# Reading the YciI Site: A Lone Lysine Beside an Acidic Helix

The most distinctive residue at this site is a lysine. It is the only one there, and the other charged side chains around it are all glutamates, lined up on a neighbouring helix. A binder therefore has to offer a negative charge in one place and positive charges in another, with greasy side chains in between to cover a patch of strand. The target is a YciI family protein from Alphaproteobacteria, and the sequence shown may be only one domain of it. The binder is a minibinder of 94 residues built from three helices. All structures and outcomes here were computed with a structure prediction model, not measured, and real binding may differ.

Target sequence: MYIITLTLTGLKSKAPDFIAAHNAWITQGFDDGVFVLVGGLKPQGGGVILAGGSDITSIEERVSEDPFVAEGIAIPHIQEVAPARTDPRLSFLSCASS

Starting binder sequence: SLEREVEQLAEGIRFYLYGFVLRALKRKLKKGEKFDREDIYKKMEKIQLELIEALKVDHPEAAEELMKQREEIYEKAKERVDKLMEKFEKLMNQ

Here is the predicted structure of the unmutated complex.
């Protein structure tokens, strides 16, 4: 599984112009069965994405297509995690891990 | 810590540069166009500096440190990018 952190840059003033495309990209990630959770980081802003079911190369390609990443609004960091334990509601993360 | 923040942002910059090149190469392949390695390298250098500059707004200490490390960050990104360009050259029969 992967923890993806999006750190906003000074180009975040452009975000309103790309928010619809960014949200569509998020929706596609959920529809593809890749994204598990997407949230805002508090208090500073930025975002976090939990993803599973893909290899690192597929995740990297997907993240590179985020309009916020492509436009320099956000800088991503991708951390691979090998789940040691999960809540039963999240057991599918252990079966799909890479 | 500032050290951890800098490392995470450096990894993000390297990833951004790789993703930029990947998208550019995919476009060239789709259009049947060739690409120029020197043009790509020039764009990578410009983009790296623009990202570090953009980070100064909310991450000024990290941006200063990233500027000091920019050559190392660039060279590590270039290593992945060179392999990527070699792969695409074979696909394009260059």

The lysine is Lys12 of the target, and the glutamates are Glu60, Glu61 and Glu65. In the starting design, Asp58 of the binder paired with Lys12, while Arg80 and Lys26 of the binder reached Glu60 and Glu61. Between them, binder residues Leu9, Leu51 and Leu55 covered target residues Thr7 and Ile75. Each mutant below was compared with the best design so far, which I'll call the reference. At the outset, that was the starting design.

## The acidic helix: Glu60, Glu61 and Ser64

The first mutant carried Arg23→Asn, on helix 1 of the binder. The arginine side chain had hydrogen-bonded to the backbone of the target's Ser64 and packed against Ala70. This was the Arg23→Asn variant whose binding was assessed, and that binding was predicted to be weaker than the reference's, so the reference stayed as it was. The model placed no reliable contact for the asparagine. A likely reason is length: asparagine is much shorter than arginine and may not have reached Ser64.

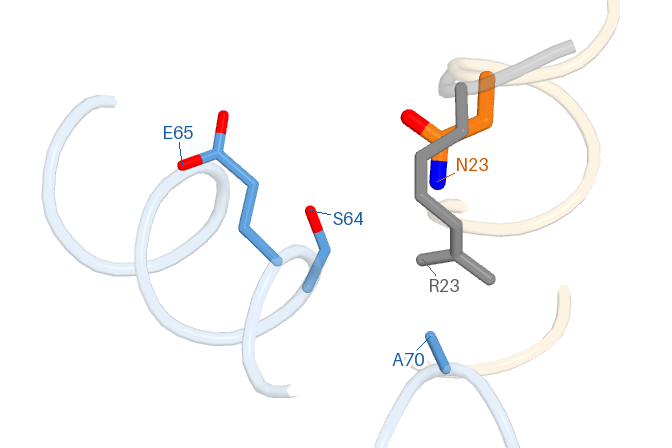
Close-up of Arg23→Asn near target residues Ser64, Glu65 and Ala70, with the old side chain in gray, the new one in orange and the target's residues in blue. In every panel, a dashed line is a polar contact in that particular model; the description keeps to bonds found in a majority of the models.

Next came Arg80→Gln, on helix 3. The arginine had formed a salt bridge with the target's Glu60. The predicted binding call for Arg80→Gln was a loss, and the reference was kept. No dependable position emerged for the glutamine. It is polar but uncharged, so it could not have replaced the salt bridge, which probably accounts for the drop.

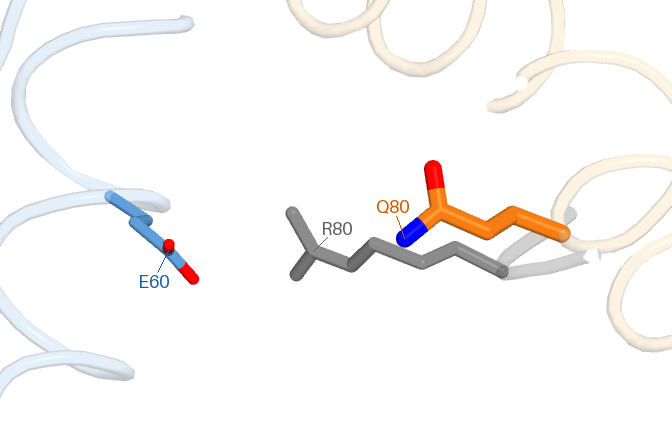
Close-up of Arg80→Gln beside target residue Glu60.

The mutation Lys26→Asp, back on helix 1, concerned a lysine that had made a salt bridge with the target's Glu61. With Lys26→Asp in the binder, predicted affinity for the target fell, and the reference did not change. The aspartate had no pose the model was sure of. The mutation swapped a positive charge for a negative one facing a glutamate, so repulsion in place of attraction is the probable cause.

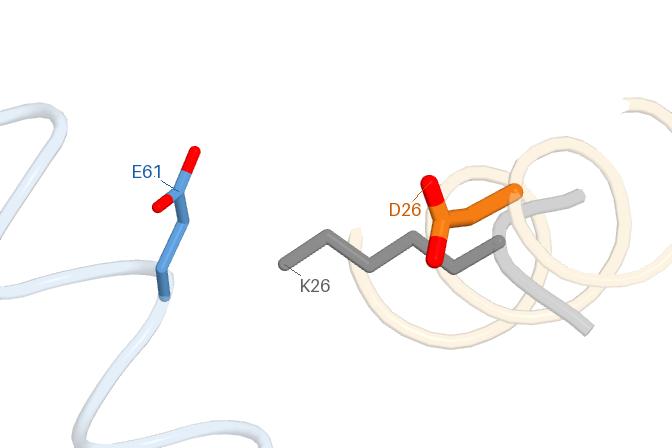
Close-up of Lys26→Asp beside target residue Glu61.

## The Lys12 corner

Asp58 sits on helix 2 of the binder, where it had formed the salt bridge with the target's Lys12. The mutation here was Asp58→Asn. What it did, basically, was leave predicted binding about as it was, and with no improvement the reference was retained. The salt bridge was gone, but the asparagine side chain hydrogen-bonded to the backbone of Leu8 and Thr9 and packed against Thr9. Elsewhere, the binder's Leu55 also came to rest on Thr9. Asparagine is close to aspartate in size and still polar, so these new contacts may have made up for the lost charge pairing.

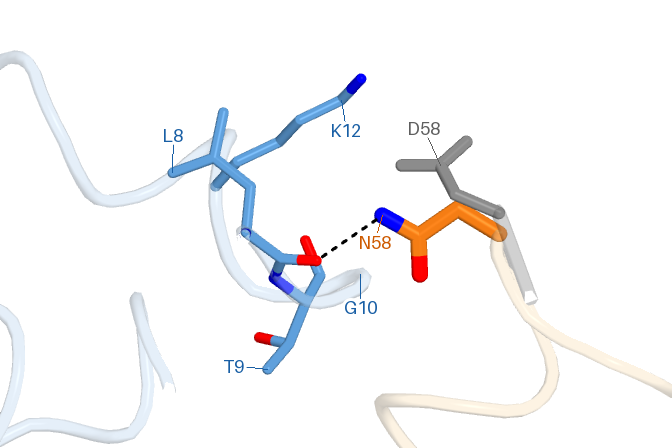
Close-up of Asp58→Asn near target residues Leu8, Thr9, Gly10 and Lys12.

## The strand surface at Thr7 and Ile75

Leu9, on helix 1, had packed against the target's Thr7. The next mutant carried Leu9→Arg. Looking at Leu9→Arg, the predicted verdict was strongly unfavorable: it ranked far below the reference, which stood. The arginine could not be placed with confidence. A long, charged side chain had replaced a compact greasy one at a spot where no acidic partner had been in contact, and that mismatch is the likeliest explanation.

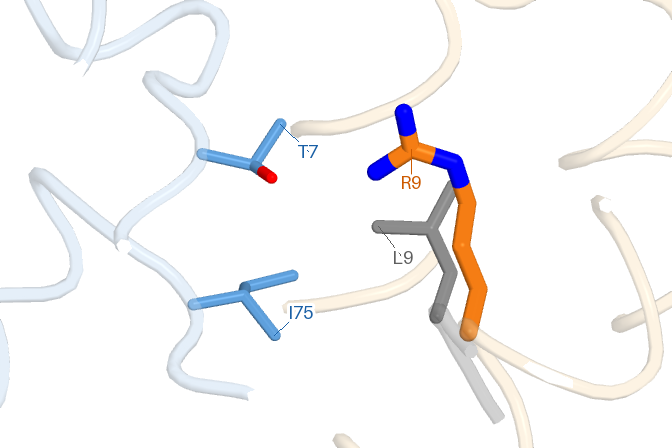
Close-up of Leu9→Arg near target residues Thr7 and Ile75.

Leu55→Trp came next, on helix 2. This leucine had packed against the target's Ile75. The Leu55→Trp variant was assessed as a weaker binder than the reference, again by prediction, and was not carried forward. The tryptophan had no trustworthy contacts. It is hydrophobic too, so greasiness was not what was missing; its much larger bulk may simply not have fitted.

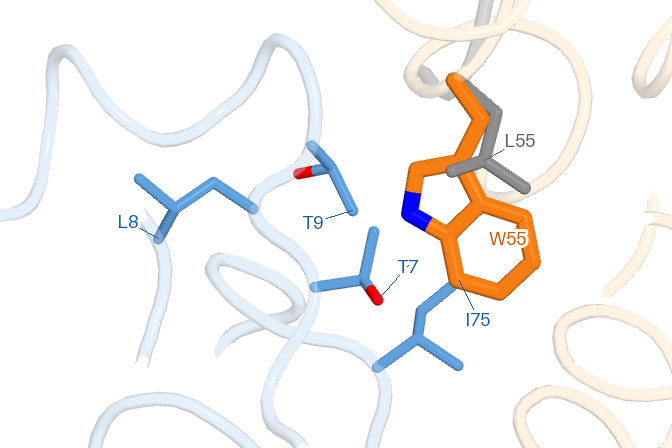
Close-up of Leu55→Trp, with the variant laid onto the earlier design's pose, near target residues Thr7, Leu8, Thr9 and Ile75.

The mutation Leu9→Phe returned to the leucine that had packed on the target's Thr7, this time with an aromatic ring. The computed binding call was a loss, and the reference remained. The model could not settle the ring against the target. Phenylalanine is also hydrophobic, so its greater size and flat shape probably suited this spot less well than leucine did.

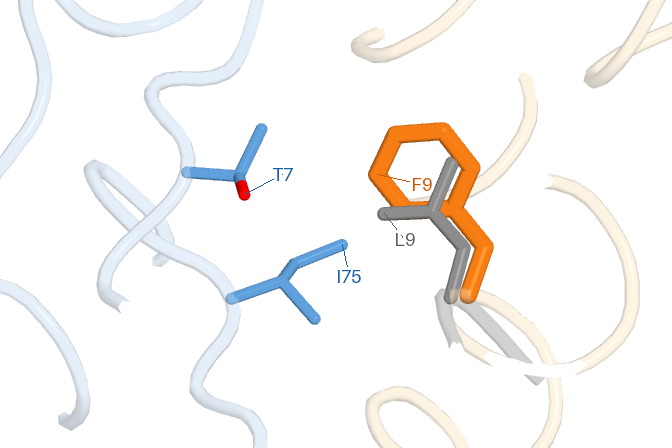
Close-up of Leu9→Phe near target residues Thr7 and Ile75.

## Helix 3's far end and the Gly10 loop

Asn93 lies almost at the end of the binder, on helix 3, and had no steady contact with the target. It was changed by Asn93→Ser. With this mutation in the binder, predicted affinity for the target held, and the reference was left in place. The serine had no steady contact either. Exchanging one small polar residue for another away from the interface would be expected to matter little.

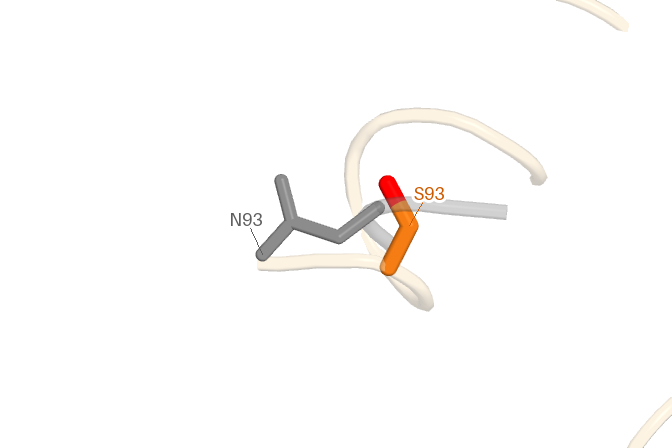
Close-up of Asn93→Ser, with no target residue close enough to be drawn.

Asp58→Glu went back to the partner of the target's Lys12. In the reference, Asp58 still made its salt bridge there. What Asp58→Glu did, in the model, was reduce binding, so the reference was unchanged. The glutamate had no well-defined contact, even though it carries the same charge. It is longer than aspartate, while the asparagine tried earlier was of similar size and held level, so length looks like the more probable problem.

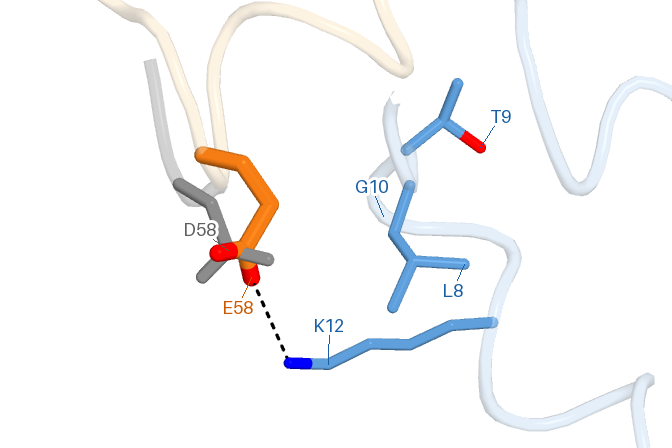
Close-up of Asp58→Glu near target residues Leu8, Thr9, Gly10 and Lys12.

The next mutation was Ala54→Gly, on helix 2. Ala54 had met the target's Gly10 through a hydrogen bond between the two backbones. For Ala54→Gly, the predicted verdict was unfavorable, and the reference was kept. The contact could no longer be placed reliably. Glycine has the same backbone and lacks only alanine's methyl group, so the contacts alone don't explain the loss.

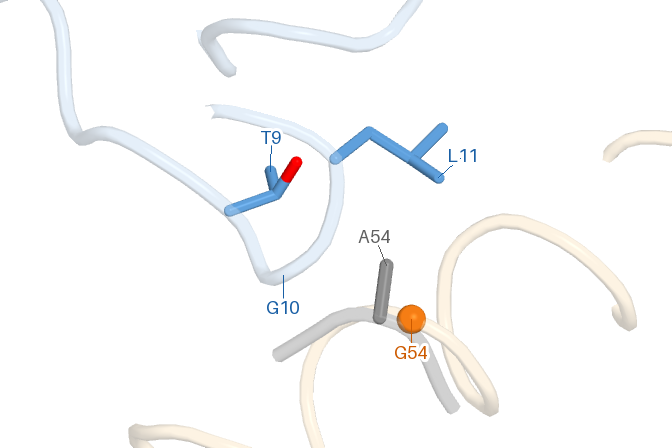
Close-up of Ala54→Gly near target residues Thr9, Gly10 and Leu11.

## Around Val63, Ser64 and Pro76

Phe15, on helix 1, had packed against a broad set of target residues: Glu60, Val63, Ser64, Pro76 and Ile78. The mutant carried Phe15→Leu. It was assessed as binding more strongly than the reference, by prediction, and became the new reference. The leucine still packed on Glu60, Pro76 and Ile78 but no longer on Val63 or Ser64. Since it touched less, the contact pattern doesn't show why it ranked higher; a smaller, non-aromatic side chain may have fitted more easily.

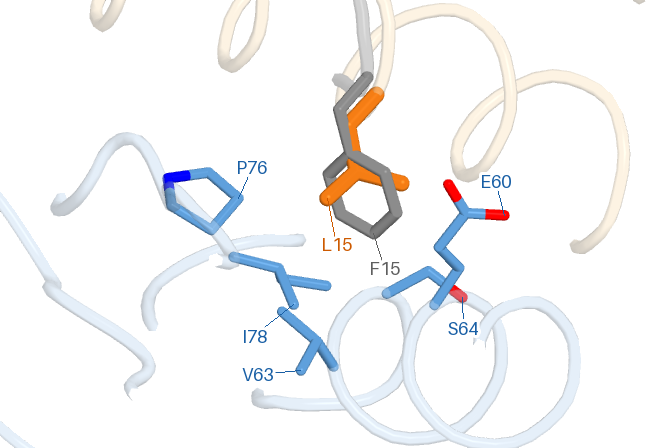
Close-up of Phe15→Leu near target residues Glu60, Val63, Ser64, Pro76 and Ile78.

Arg23→Gln was then tried in this new reference, where Arg23 hydrogen-bonded to the backbone of the target's Ser64 and packed on Glu65 and Ala70. The binding call was no real change, as far as the model could tell, and the Phe15→Leu design remained the reference. The glutamine hydrogen-bonded to Ser64 and packed on it, giving up Glu65 and Ala70. Glutamine is longer than the asparagine tried earlier, which may be why it could keep hold of Ser64.

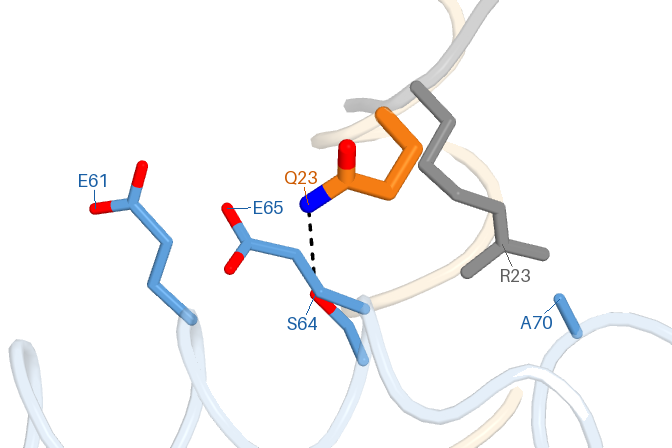
Close-up of Arg23→Gln near target residues Glu61, Ser64, Glu65 and Ala70.

Arg23→Lys put another positively charged side chain in the same place, where the arginine had those same contacts with Ser64, Glu65 and Ala70. With it in the binder, predicted affinity fell, and the reference stayed. The lysine kept the hydrogen bond to the backbone of Ser64 but lost the packing on Glu65 and Ala70. The glutamine had lost that packing too and still held level, so the contacts don't fully explain this result.

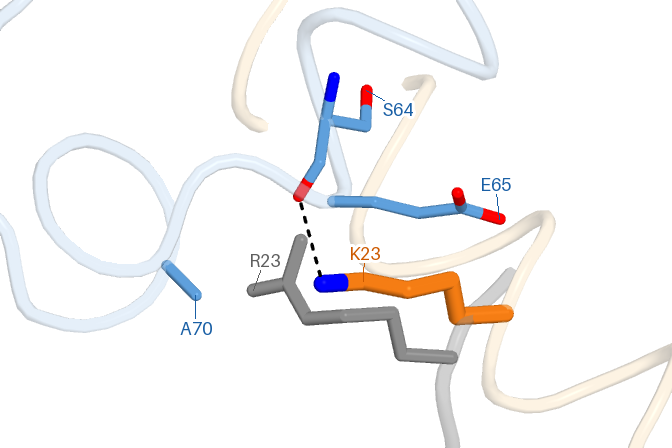
Close-up of Arg23→Lys near target residues Ser64, Glu65 and Ala70.

## Helix 3 away from the target, and Ile75 again

Glu79 is next to Arg80 in the binder's sequence, but had no steady contact with the target itself. The mutation was Glu79→Pro. What it did, by prediction, was boost binding, and this mutant became the reference, now carrying Phe15→Leu and Glu79→Pro. The proline touched nothing on the target. Elsewhere, the binder's Leu9 gained packing on Ile75 and Ala54 gained packing on Leu11, while Tyr16 lost its hydrogen bond to the backbone of Ala70. Those shifts don't establish a cause, and because proline usually disturbs a helix, this is a result to treat as local.

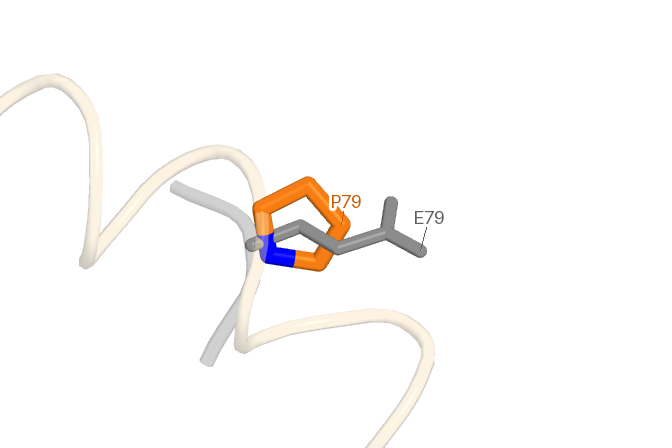
Close-up of Glu79→Pro, with no target residue close enough to be drawn.

Leu9→Ala revisited helix 1, where Leu9 now packed on both Thr7 and Ile75 of the target. The predicted verdict on Leu9→Ala was unfavorable, and the reference held its place. The alanine kept only a marginal contact with Ile75. It is hydrophobic but much smaller than leucine, so it probably left part of the strand uncovered.

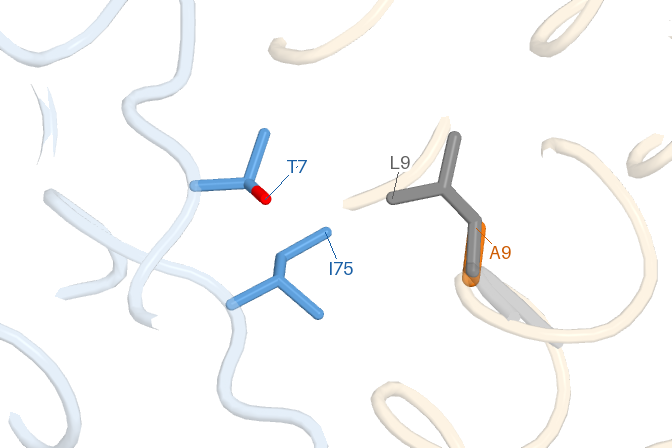
Close-up of Leu9→Ala near target residues Thr7 and Ile75.

## Glu61 and Glu65

Leu22, on helix 1, had packed against the target's Glu61, a greasy side chain against a charged one. The mutation was Leu22→Lys. This variant was predicted to bind more strongly than the reference, and it replaced it. The lysine formed salt bridges with Glu61 and Glu65 and hydrogen-bonded to Ser64. Elsewhere, the binder's Tyr18 gained a hydrogen bond to Glu61, and Leu15 moved its packing from Pro76 and Ile78 to Val63 and Ser64, while Glu11 stopped packing on His77. A positive charge beside two glutamates is the most straightforward reason for the gain.

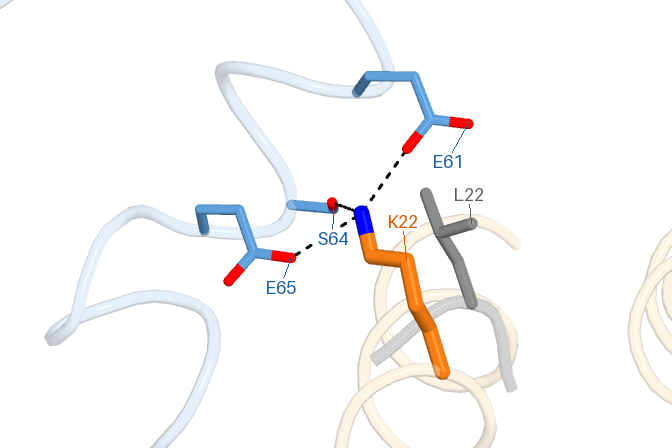
Close-up of Leu22→Lys near target residues Glu61, Ser64 and Glu65.

## The finished interface

The best design overall was therefore the one carrying Phe15→Leu, Glu79→Pro and Leu22→Lys. It was predicted to bind far better than the starting design.

Final binder sequence: SLEREVEQLAEGIRLYLYGFVKRALKRKLKKGEKFDREDIYKKMEKIQLELIEALKVDHPEAAEELMKQREEIYEKAKPRVDKLMEKFEKLMNQ

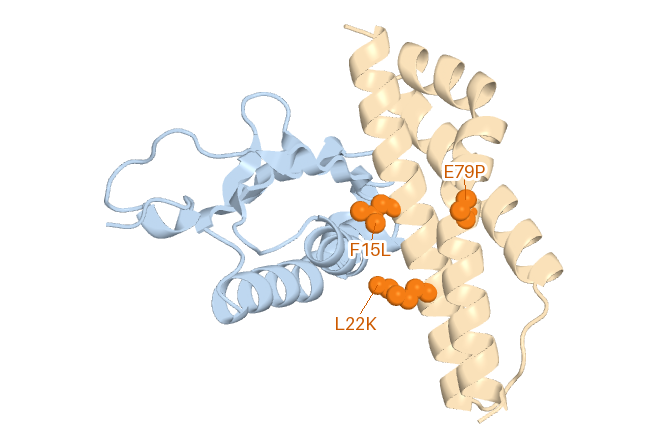
The whole final complex, with the target in pale blue, the binder in pale orange and the side chains that differ from the start as orange spheres.

In this model, the binder's Lys22 and Arg80 served the acidic helix, with Arg80 bridging both Glu60 and Glu61. Asp58 still paired with Lys12, and Leu9, Leu51 and Leu55 covered the strand around Ile75.

## What this target wants from a binder

The predictions favor positive charge facing the acidic helix. Lysine at position 22 was expected to help, and removing the charge at 80 or reversing it at 26 was expected to hurt. Lys26 was tested only in the starting design, though, and its salt bridge is not among the final model's confident contacts. Position 23 follows a different rule: arginine and glutamine ranked about level, while asparagine and lysine fell behind, so charge alone is not what counts there.

Facing Lys12, the predictions favor a short polar side chain at position 58. Aspartate and asparagine came out about even, and the longer glutamate did worse. Over the strand, leucine looks best at position 9, since arginine, phenylalanine and alanine all lost ground, arginine by far the most. Leucine also beat tryptophan at 55 and phenylalanine at 15, which argues against assuming that a bigger hydrophobic group will grip better. Alanine is the safer choice at 54, where glycine was predicted to weaken binding.

Away from the contacts, Asn93→Ser made no clear difference, while the gain from Glu79→Pro remains unexplained and shouldn't be read as general advice to put prolines in helices. What to avoid, on these predictions, is negative charge at position 26 facing Glu61, charge or extra bulk at position 9, and oversized aromatic groups where a leucine already fits.